Designing a minibinder for the XisI protein

The target is XisI, a bacterial protein, and the sequence used here may be only one domain of it.

Target, XisI protein: MEKIDKYSQIIQAILTKYGNYKPKREENKNSLIFDTFNHHYQLIRVGWNNLNRVYHSVMRFDIKNCKIWIQQNMTDVDLAQEILEMGVSKEDIMLGLQPPYKRPYTGYGVA

The site in question is mostly helical. It includes K6, Q9, I10, A13, I14, T16, K17, Y18 and N20, together with E82, E85 and M86. The strand residue M59 and the loop residues Y21, T75, D76 and V77 complete it. Greasy side chains therefore sit among charged ones, with two tyrosines close by.

The binder is a minibinder of 64 residues: a loop at the front, then three helices. Every structure and every outcome below comes from computer prediction; no assay has measured any of it. Each round mutates the incumbent, meaning the best design so far, and a variant that ranks higher takes its place. The first incumbent is the starting design.

Starting binder: NVNPSYSMEDYAEDLEKRALAGDKEAFENMKKLLKILEKAGLPKGFSEESFERLKRMIEELDAQ

Modelled complex:
Amino acid sequence: MEKIDKYSQIIQAILTKYGNYKPKREENKNSLIFDTFNHHYQLIRVGWNNLNRVYHSVMRFDIKNCKIWIQQNMTDVDLAQEILEMGVSKEDIMLGLQPPYKRPYTGYGVA
Amino acid sequence: NVNPSYSMEDYAEDLEKRALAGDKEAFENMKKLLKILEKAGLPKGFSEESFERLKRMIEELDAQ
């Protein structure tokens, strides 16, 4: 219980920091979506590049089975390293963007 | 691809500068950051001095 709350706060801090970044185009906006009940956390970008619709998840984390899952990362930021530096052990960091068979070779969580 | 790090300490400093300039959203984010750091602890590279400054600035801005 306290562990999951700590992980939720860490995730919210990381997403809030990156959501504070203004997009280059004024038509685009970063929005934070925090579901603290189901533990789904997103930073999305919404807007337009000229005639092209911009709508996608920039970063997504979930908490499941007491582990932090990195489910989306459309940036060059090493999100796993950021979570590590906030004091989370590698075994509790799940690389959701890697297929299961590759995870044992990453040094992060496997189940 | 490693970009130059954008640390929590950098973020706190940015918020402090913007809040002093009257940005109310930055002030609210300072308060949220403080609560997170109190619960999760200070990350690597976030000094005790920066933590105390964040607390002090929130108190001063809140009194206005």
């Amino acid at each position: 219980m306290e562990k999951i709350d700590k992980y939720s706060q860490i995730i919210q801090a990381i997403l809030t920091k990156y959501g504070n970044y203004k997009p280059k185009r004024e038509e685009n906006k970063n929005s934070l979506i925090f579901d603290t009940f189901n533990h789904h956390y997103q930073l999305i970008r919404v807007g337009w590049n000229n005639l092209n619709r911009v709508y996608h998840s920039v970063m997504r984390f979930d908490i499941k089975n007491c582990k932090i899952w990195i489910q989306q990362n459309m940036t060059d930021v090493d999100l796993a390293q950021e979570i590590l530096e906030m004091g989370v052990s590698k075994e509790d960091i799940m690389l959701g963007l890697q297929p299961p068979y590759k995870r044992p070779y990453t040094g992060y969580g496997v189940a | 691809n490693v970009n130059p790090s954008y640390s929590m300490e950098d973020y706190a400093e940015d918020l402090e500068k913007r809040a002093l300039a009257g940005d109310k959203e930055a002030f609210e984010n300072m308060k949220k950051l403080l609560k997170i750091l109190e619960k999760a602890g200070l990350p690597k590279g976030f000094s005790e001095e920066s933590f105390e400054r964040l607390k002090r600035m929130i108190e001063e801005l809140d009194a206005q």

1. Would the Y11H variant bind the target less well than the incumbent? Yes, it is predicted to bind less well, so the starting design stays. Position 11 is in the binder's first helix, and the mutation trades a tyrosine for the smaller, more polar histidine. Neither version is placed on the target with any confidence, so there are no contacts to compare and the drop goes unexplained.

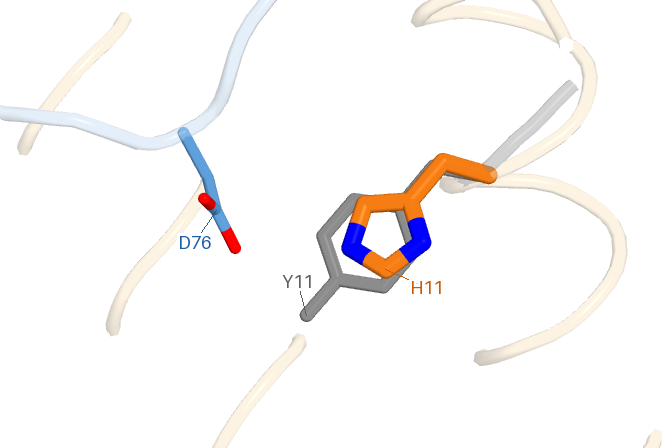
Close-up of Y11H, the old binder laid onto the new pose, with the old side chain gray, the new one orange and the target's D76 blue. Throughout, dashed lines are the polar contacts of just the one model drawn; a bond that most other predictions lack is treated as absent in the text.

2. Would you please tell me where the R18Q + I36V variant stands relative to the incumbent in terms of binding the target? It is predicted to stand ahead, and it becomes the new incumbent. The starting design had no trustworthy placement, but this one does. In the binder's second helix, V36 rests against the target's Q9, I10 and A13, while Q18, at the end of the first helix, only grazes N20. A compact nonpolar side chain plausibly suits I10 and A13, but the two mutations came together and the gain can't be divided between them.

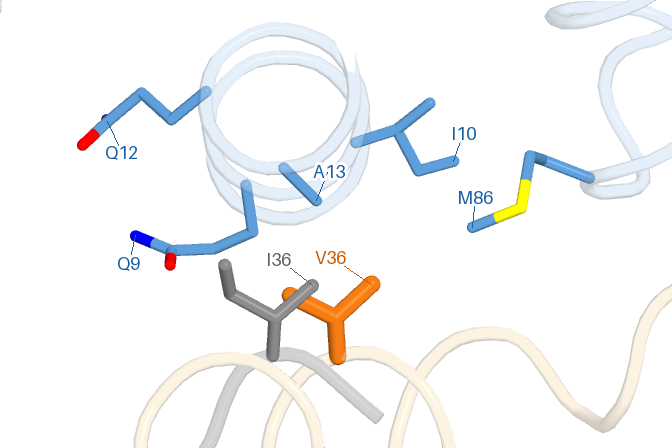
Close-up of I36V, with the old side chain gray, the new one orange and the target's Q9, I10, Q12, A13 and M86 blue.

3. I'm tempted to drop Y6E + A40P from the panel. Would that mean missing a better binder? No, predicted binding falls sharply, and the incumbent stays. In the incumbent, the front loop's Y6 lies against the target's K17, Y18 and Y21, and its backbone hydrogen-bonds to K17. A40, in the second helix, touches I10. With both changed, the confident placement disappears. Glutamate has no ring to offer the tyrosines, and proline tends to disrupt a helix; either could be the cause, or both.

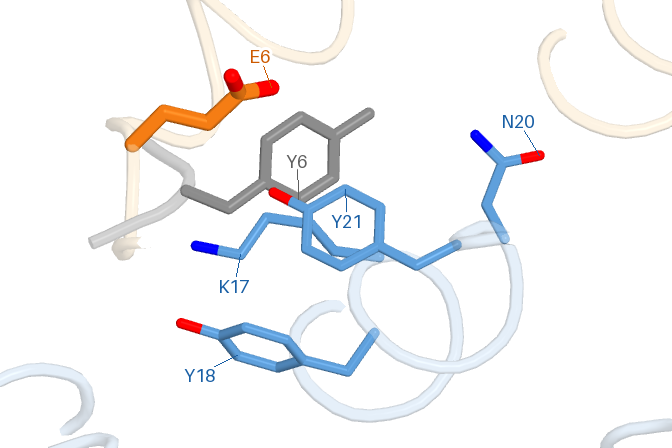
Close-up of Y6E, with the old side chain gray, the new one orange and the target's K17, Y18, N20 and Y21 blue.

4. Does the Y11M + P43G variant gain or lose affinity for the target compared with the incumbent? It is predicted to lose a great deal, and the incumbent stays. Y11 had been resting on the target's T16, K17 and N20, and P43, in the loop after the second helix, on M86. No reliable pose survives the double change. Methionine is greasy but has no ring, and glycine is far more flexible than proline, so each swap may contribute; this round can't separate them.

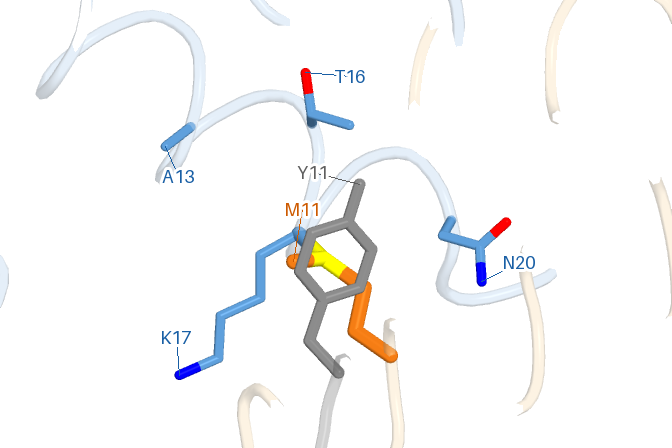
Close-up of Y11M, with the old side chain gray, the new one orange and the target's A13, T16, K17 and N20 blue.

5. Would the K39L variant bind the target less well than the incumbent? No, it is predicted to bind better, and it becomes the incumbent. K39, in the binder's second helix, formed a salt bridge with the target's D5 but also lay against K6, which carries the same positive charge. L39 gives up the salt bridge and lies against M1 and K6. Removing that like-charge pairing is a likely reason for the gain. Elsewhere, Y6 picks up a hydrogen bond to N20, while M8 loses its contact with M86.

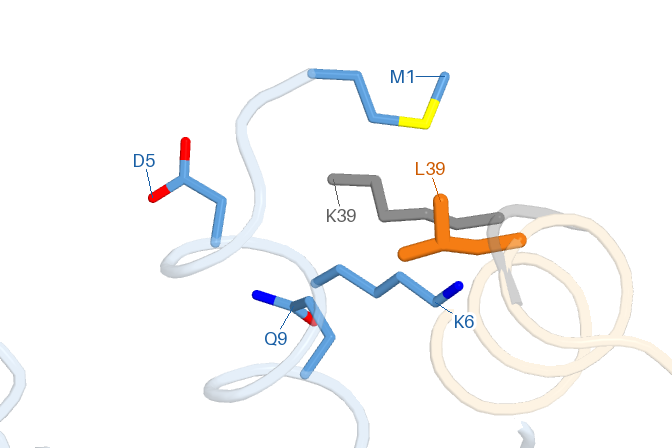
Close-up of K39L, with the old side chain gray, the new one orange and the target's M1, D5, K6 and Q9 blue.

6. Where does the V2I variant stand relative to the incumbent in terms of binding the target? Ahead of it, by prediction, and it takes over as incumbent. V2 sits in the binder's front loop against the target's Y18 and T75. Isoleucine keeps both contacts and reaches Y21 as well. The extra carbon probably helps by covering more of this tyrosine-rich patch, even though Y6 loses its hydrogen bond to N20.

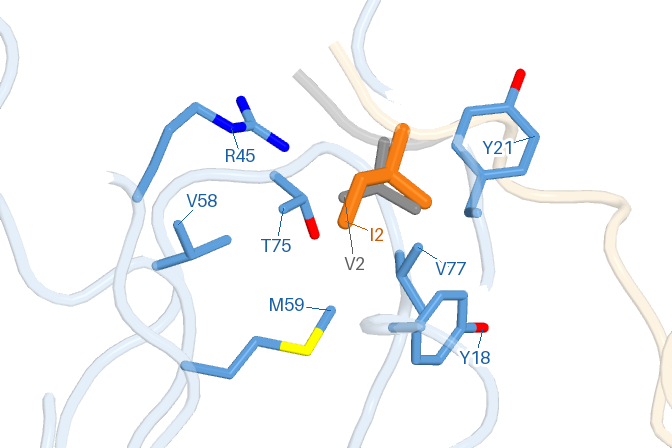
Close-up of V2I, with the old side chain gray, the new one orange and the target's Y18, Y21, R45, V58, M59, T75 and V77 blue.

7. If N3D + Y11F were left off the panel, would a better binder be missed? Yes, this variant is predicted to bind better, and it is the new incumbent. Yet the contacts hardly move. D3, in the front loop, still lies against the target's Y21, and F11 still covers T16, K17 and N20, as the tyrosine did. I2 even loses its touch on Y21. The contacts don't explain the gain, and neither mutation can claim it alone. What the round does show is that position 11 can lose its hydroxyl and keep its contacts.

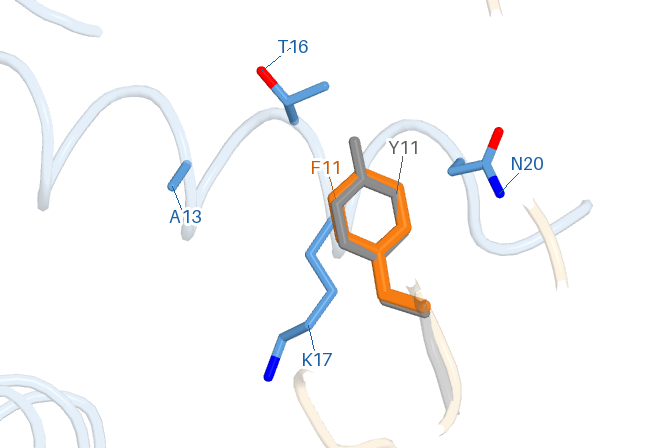
Close-up of Y11F, with the old side chain gray, the new one orange and the target's A13, T16, K17 and N20 blue.

8. Does the P4H + V36Y variant gain or lose affinity for the target compared with the incumbent? The prediction is a large loss, and the incumbent stays. P4, in the front loop, had rested on the target's D76 and V77; H4 only brushes Y18 and V77. Y36 still meets Q9 and A13 and adds Q12 and T16, but it gives up I10. Meanwhile Y6 loses Y21 and L39 loses K6. Tyrosine may simply be too bulky where valine fitted, though the histidine could be equally to blame.

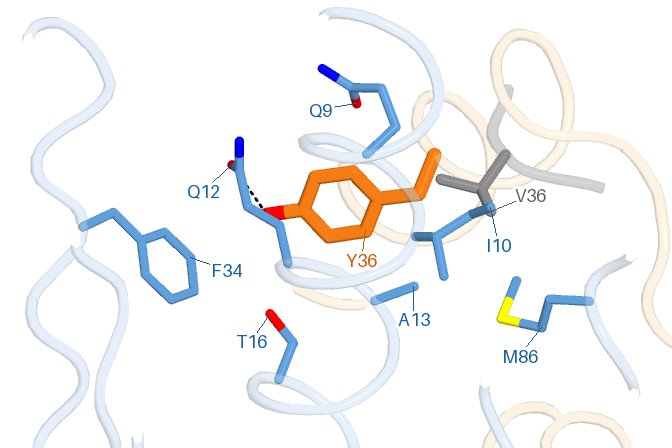
Close-up of V36Y, with the old side chain gray, the new one orange and the target's Q9, I10, Q12, A13, T16, F34 and M86 blue.

9. Would the P43L variant bind the target less well than the incumbent? Yes, much less well, according to the prediction, so the incumbent stays. L43 still lies against the target's M86, just as the proline did, so that contact isn't the problem. The losses are next door in the second helix, where L39 lets go of K6 and A40 of I10. One possible reason is that proline's stiffness helps hold this loop, and the helix before it, in place.

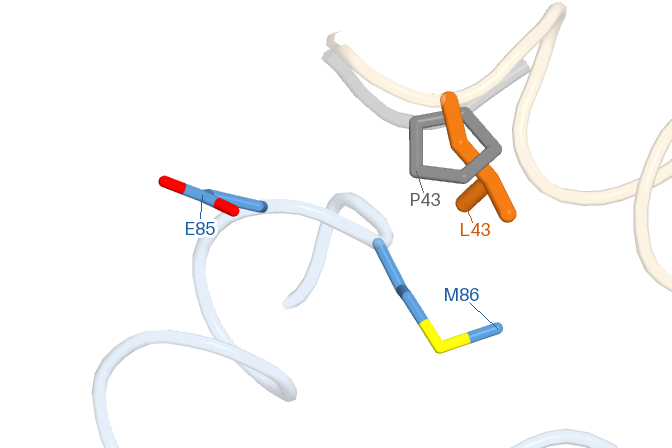
Close-up of P43L, with the old side chain gray, the new one orange and the target's E85 and M86 blue.

10. How does the L15Q variant compare with the incumbent in binding the target? It falls far behind in the prediction, and the incumbent is kept. Position 15, in the binder's first helix, only skims the target's N20, and it does so with either side chain. I2 even regains Y21. The contacts with the target therefore don't account for the drop. Perhaps the greasy leucine matters more to the binder's own packing, where a polar glutamine would fit poorly.

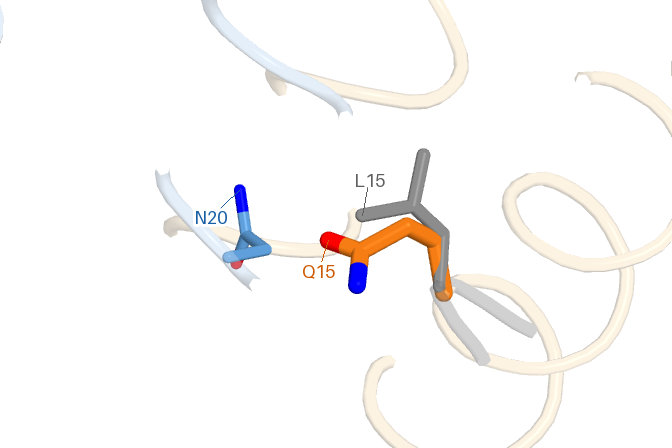
Close-up of L15Q, with the old side chain gray, the new one orange and the target's N20 blue.

11. I'm inclined to skip L15F + P43R. Would that mean missing a better binder? No, predicted binding drops heavily, and the incumbent remains. The model no longer finds a dependable placement, so L15's light touch on the target's N20 and P43's contact with M86 both vanish. Phenylalanine is greasy like leucine but larger, and arginine is long, charged and without proline's rigidity. Either change might be enough, and the round can't say which.

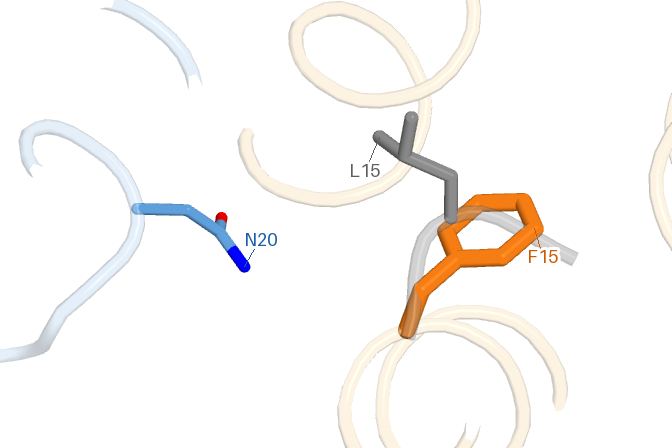
Close-up of L15F, with the old side chain gray, the new one orange and the target's N20 blue.

12. Does the Y6S variant gain or lose affinity for the target compared with the incumbent? It is predicted to lose a lot, and the incumbent stays. Here the tyrosine is tested alone. S6 keeps the backbone hydrogen bond to the target's K17 and some contact with Y21, but it no longer covers K17 or Y18. P4 also comes off D76, while L39 gains M1. The backbone bond is evidently not enough by itself in the model; the missing aromatic ring is the likeliest reason.

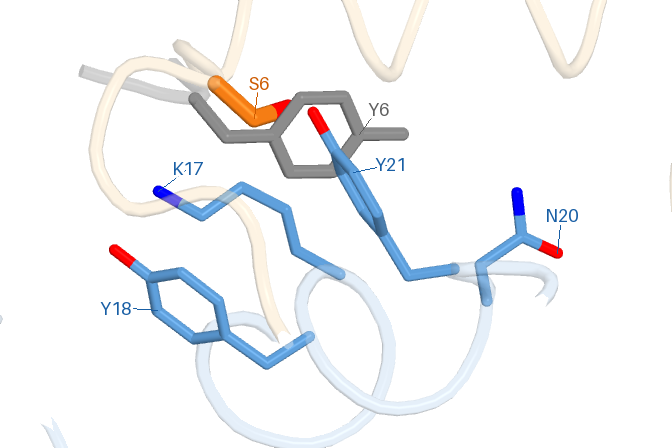
Close-up of Y6S, with the old side chain gray, the new one orange and the target's K17, Y18, N20 and Y21 blue.

13. Would the P43E variant bind the target less well than the incumbent? Yes, far less well by prediction, and the incumbent holds. The proline's firm contact with the target's M86 shrinks to a light touch on E85 and M86. Glutamate brings a negative charge beside E85, which is negative too, so repulsion is a reasonable suspect. I2's renewed contact with Y21 doesn't make up for it.

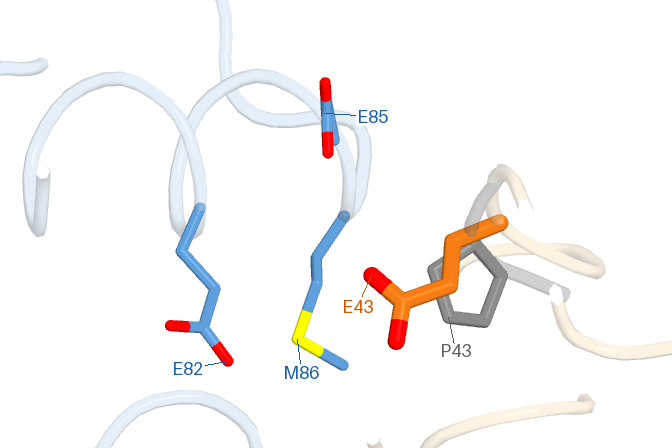
Close-up of P43E, with the old side chain gray, the new one orange and the target's E82, E85 and M86 blue.

14. Where does the A40E + P43F variant stand relative to the incumbent in terms of binding the target? Far behind, the model predicts, so the incumbent stays. On contacts alone this is surprising. E40 touches the target's K6 and I10 and forms a salt bridge with K6, F43 still covers M86, and K44 now meets E85. Only L39's contact with Q9 is lost. The contacts don't explain the result, but they do show that a new salt bridge is no guarantee of a better ranking.

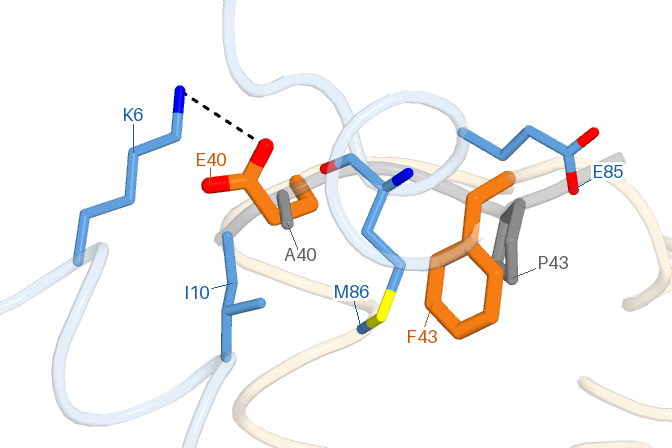
Close-up of A40E and P43F, with the old side chains gray, the new ones orange and the target's K6, I10, E85 and M86 blue.

15. Would leaving out A40V + D62A mean missing a better binder? Yes, it is predicted to bind better, and it becomes the incumbent. V40 keeps the alanine's contact with the target's I10 and adds K6. Position 62, in the third helix, has no steady contact with the target before or after. I2 recovers Y21, while L39 loses Q9. The larger nonpolar side chain at 40 is a plausible source of the gain, but D62A was never tested separately.

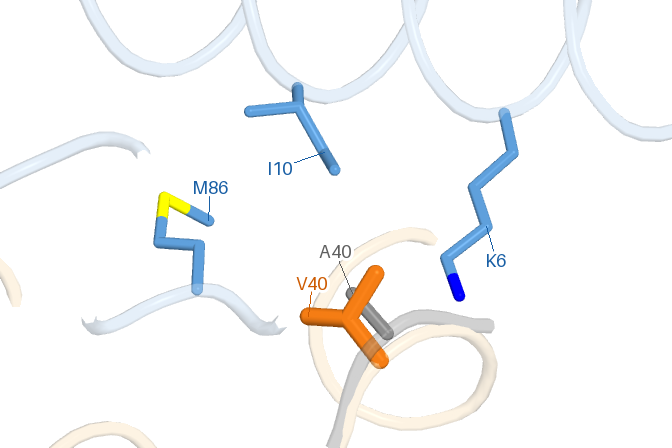
Close-up of A40V, with the old side chain gray, the new one orange and the target's K6, I10 and M86 blue.

16. Does the F11S variant gain or lose affinity for the target compared with the incumbent? A large loss is predicted, and the incumbent stays. F11 had covered the target's T16, K17 and N20. With serine there, the model can't place the binder confidently at all. Serine is small and polar, so the likely reason is that nothing replaces the ring's broad greasy surface.

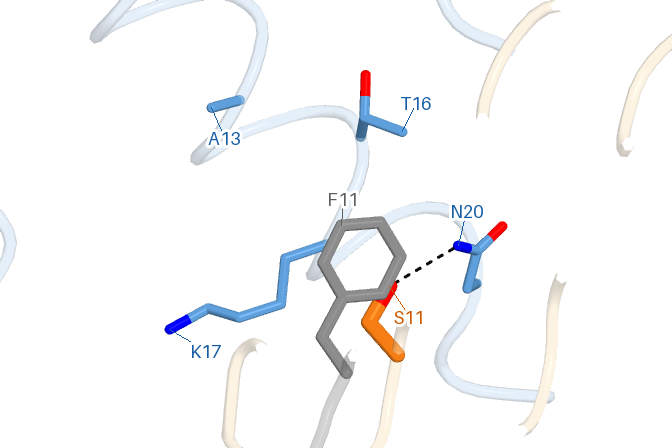
Close-up of F11S, with the old side chain gray, the new one orange and the target's A13, T16, K17 and N20 blue.

17. Would the M8Q variant bind the target less well than the incumbent? Yes, much less well, by prediction, and the incumbent is kept. M8, in the binder's first helix, reaches the target's A13, I14, K17 and M86; Q8 holds only K17. New contacts from N1 to Y21 and from L39 to Q9 don't compensate. Glutamine is about as long as methionine but polar, which probably suits this greasy pocket poorly.

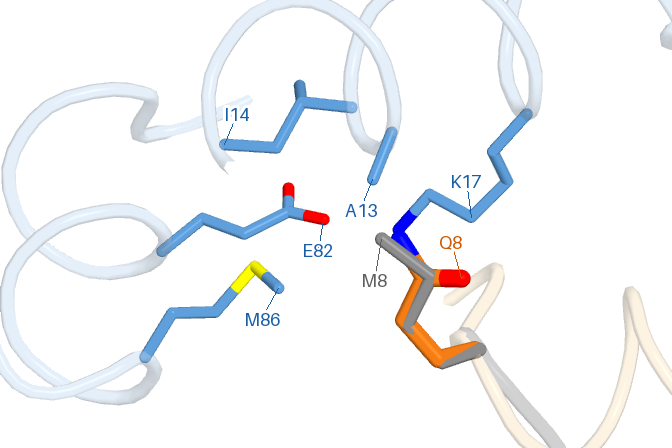
Close-up of M8Q, with the old side chain gray, the new one orange and the target's A13, I14, K17, E82 and M86 blue.

The best design overall is the one from round 15. It is predicted to rank far above the starting design, with a confident interface.

Final binder: NIDPSYSMEDFAEDLEKQALAGDKEAFENMKKLLKVLELVGLPKGFSEESFERLKRMIEELAAQ

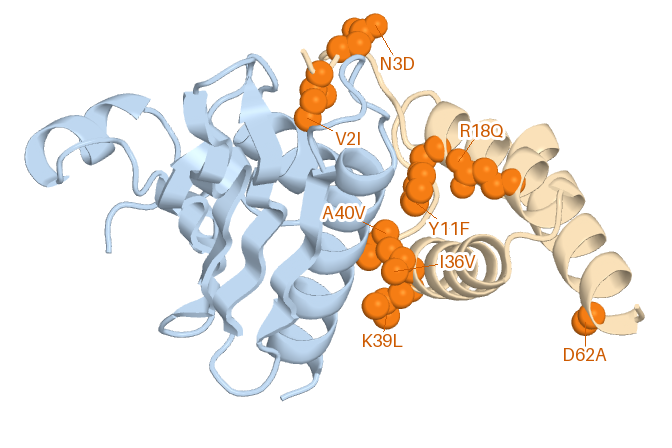
The whole final complex, with the target pale blue, the binder pale orange and the side chains that differ from the start shown as orange spheres.

What does this target want from a binder? The predictions favor a greasy, ring-bearing surface at the front. Position 6 wants tyrosine against K17, Y18 and Y21, and position 11 wants phenylalanine or tyrosine over T16, K17 and N20. Position 8 wants methionine among A13, I14 and M86, and position 2 favors isoleucine near Y18, Y21 and T75. On the second helix, leucine at 39 beats lysine beside K6. Valine looks suitable at 36 and 40, though those gains came with other mutations.

Two positions matter more than their contacts suggest. Proline at 43 outranks every replacement tried, with leucine and glutamate tested alone. Leucine at 15 is best kept, most clearly over glutamine.

The predictions advise against polar side chains at 8 and 11, losing the ring at 6, and adding negative charge near E85. The effects of the changes at 3, 18 and 62 remain unresolved, because each came with a partner.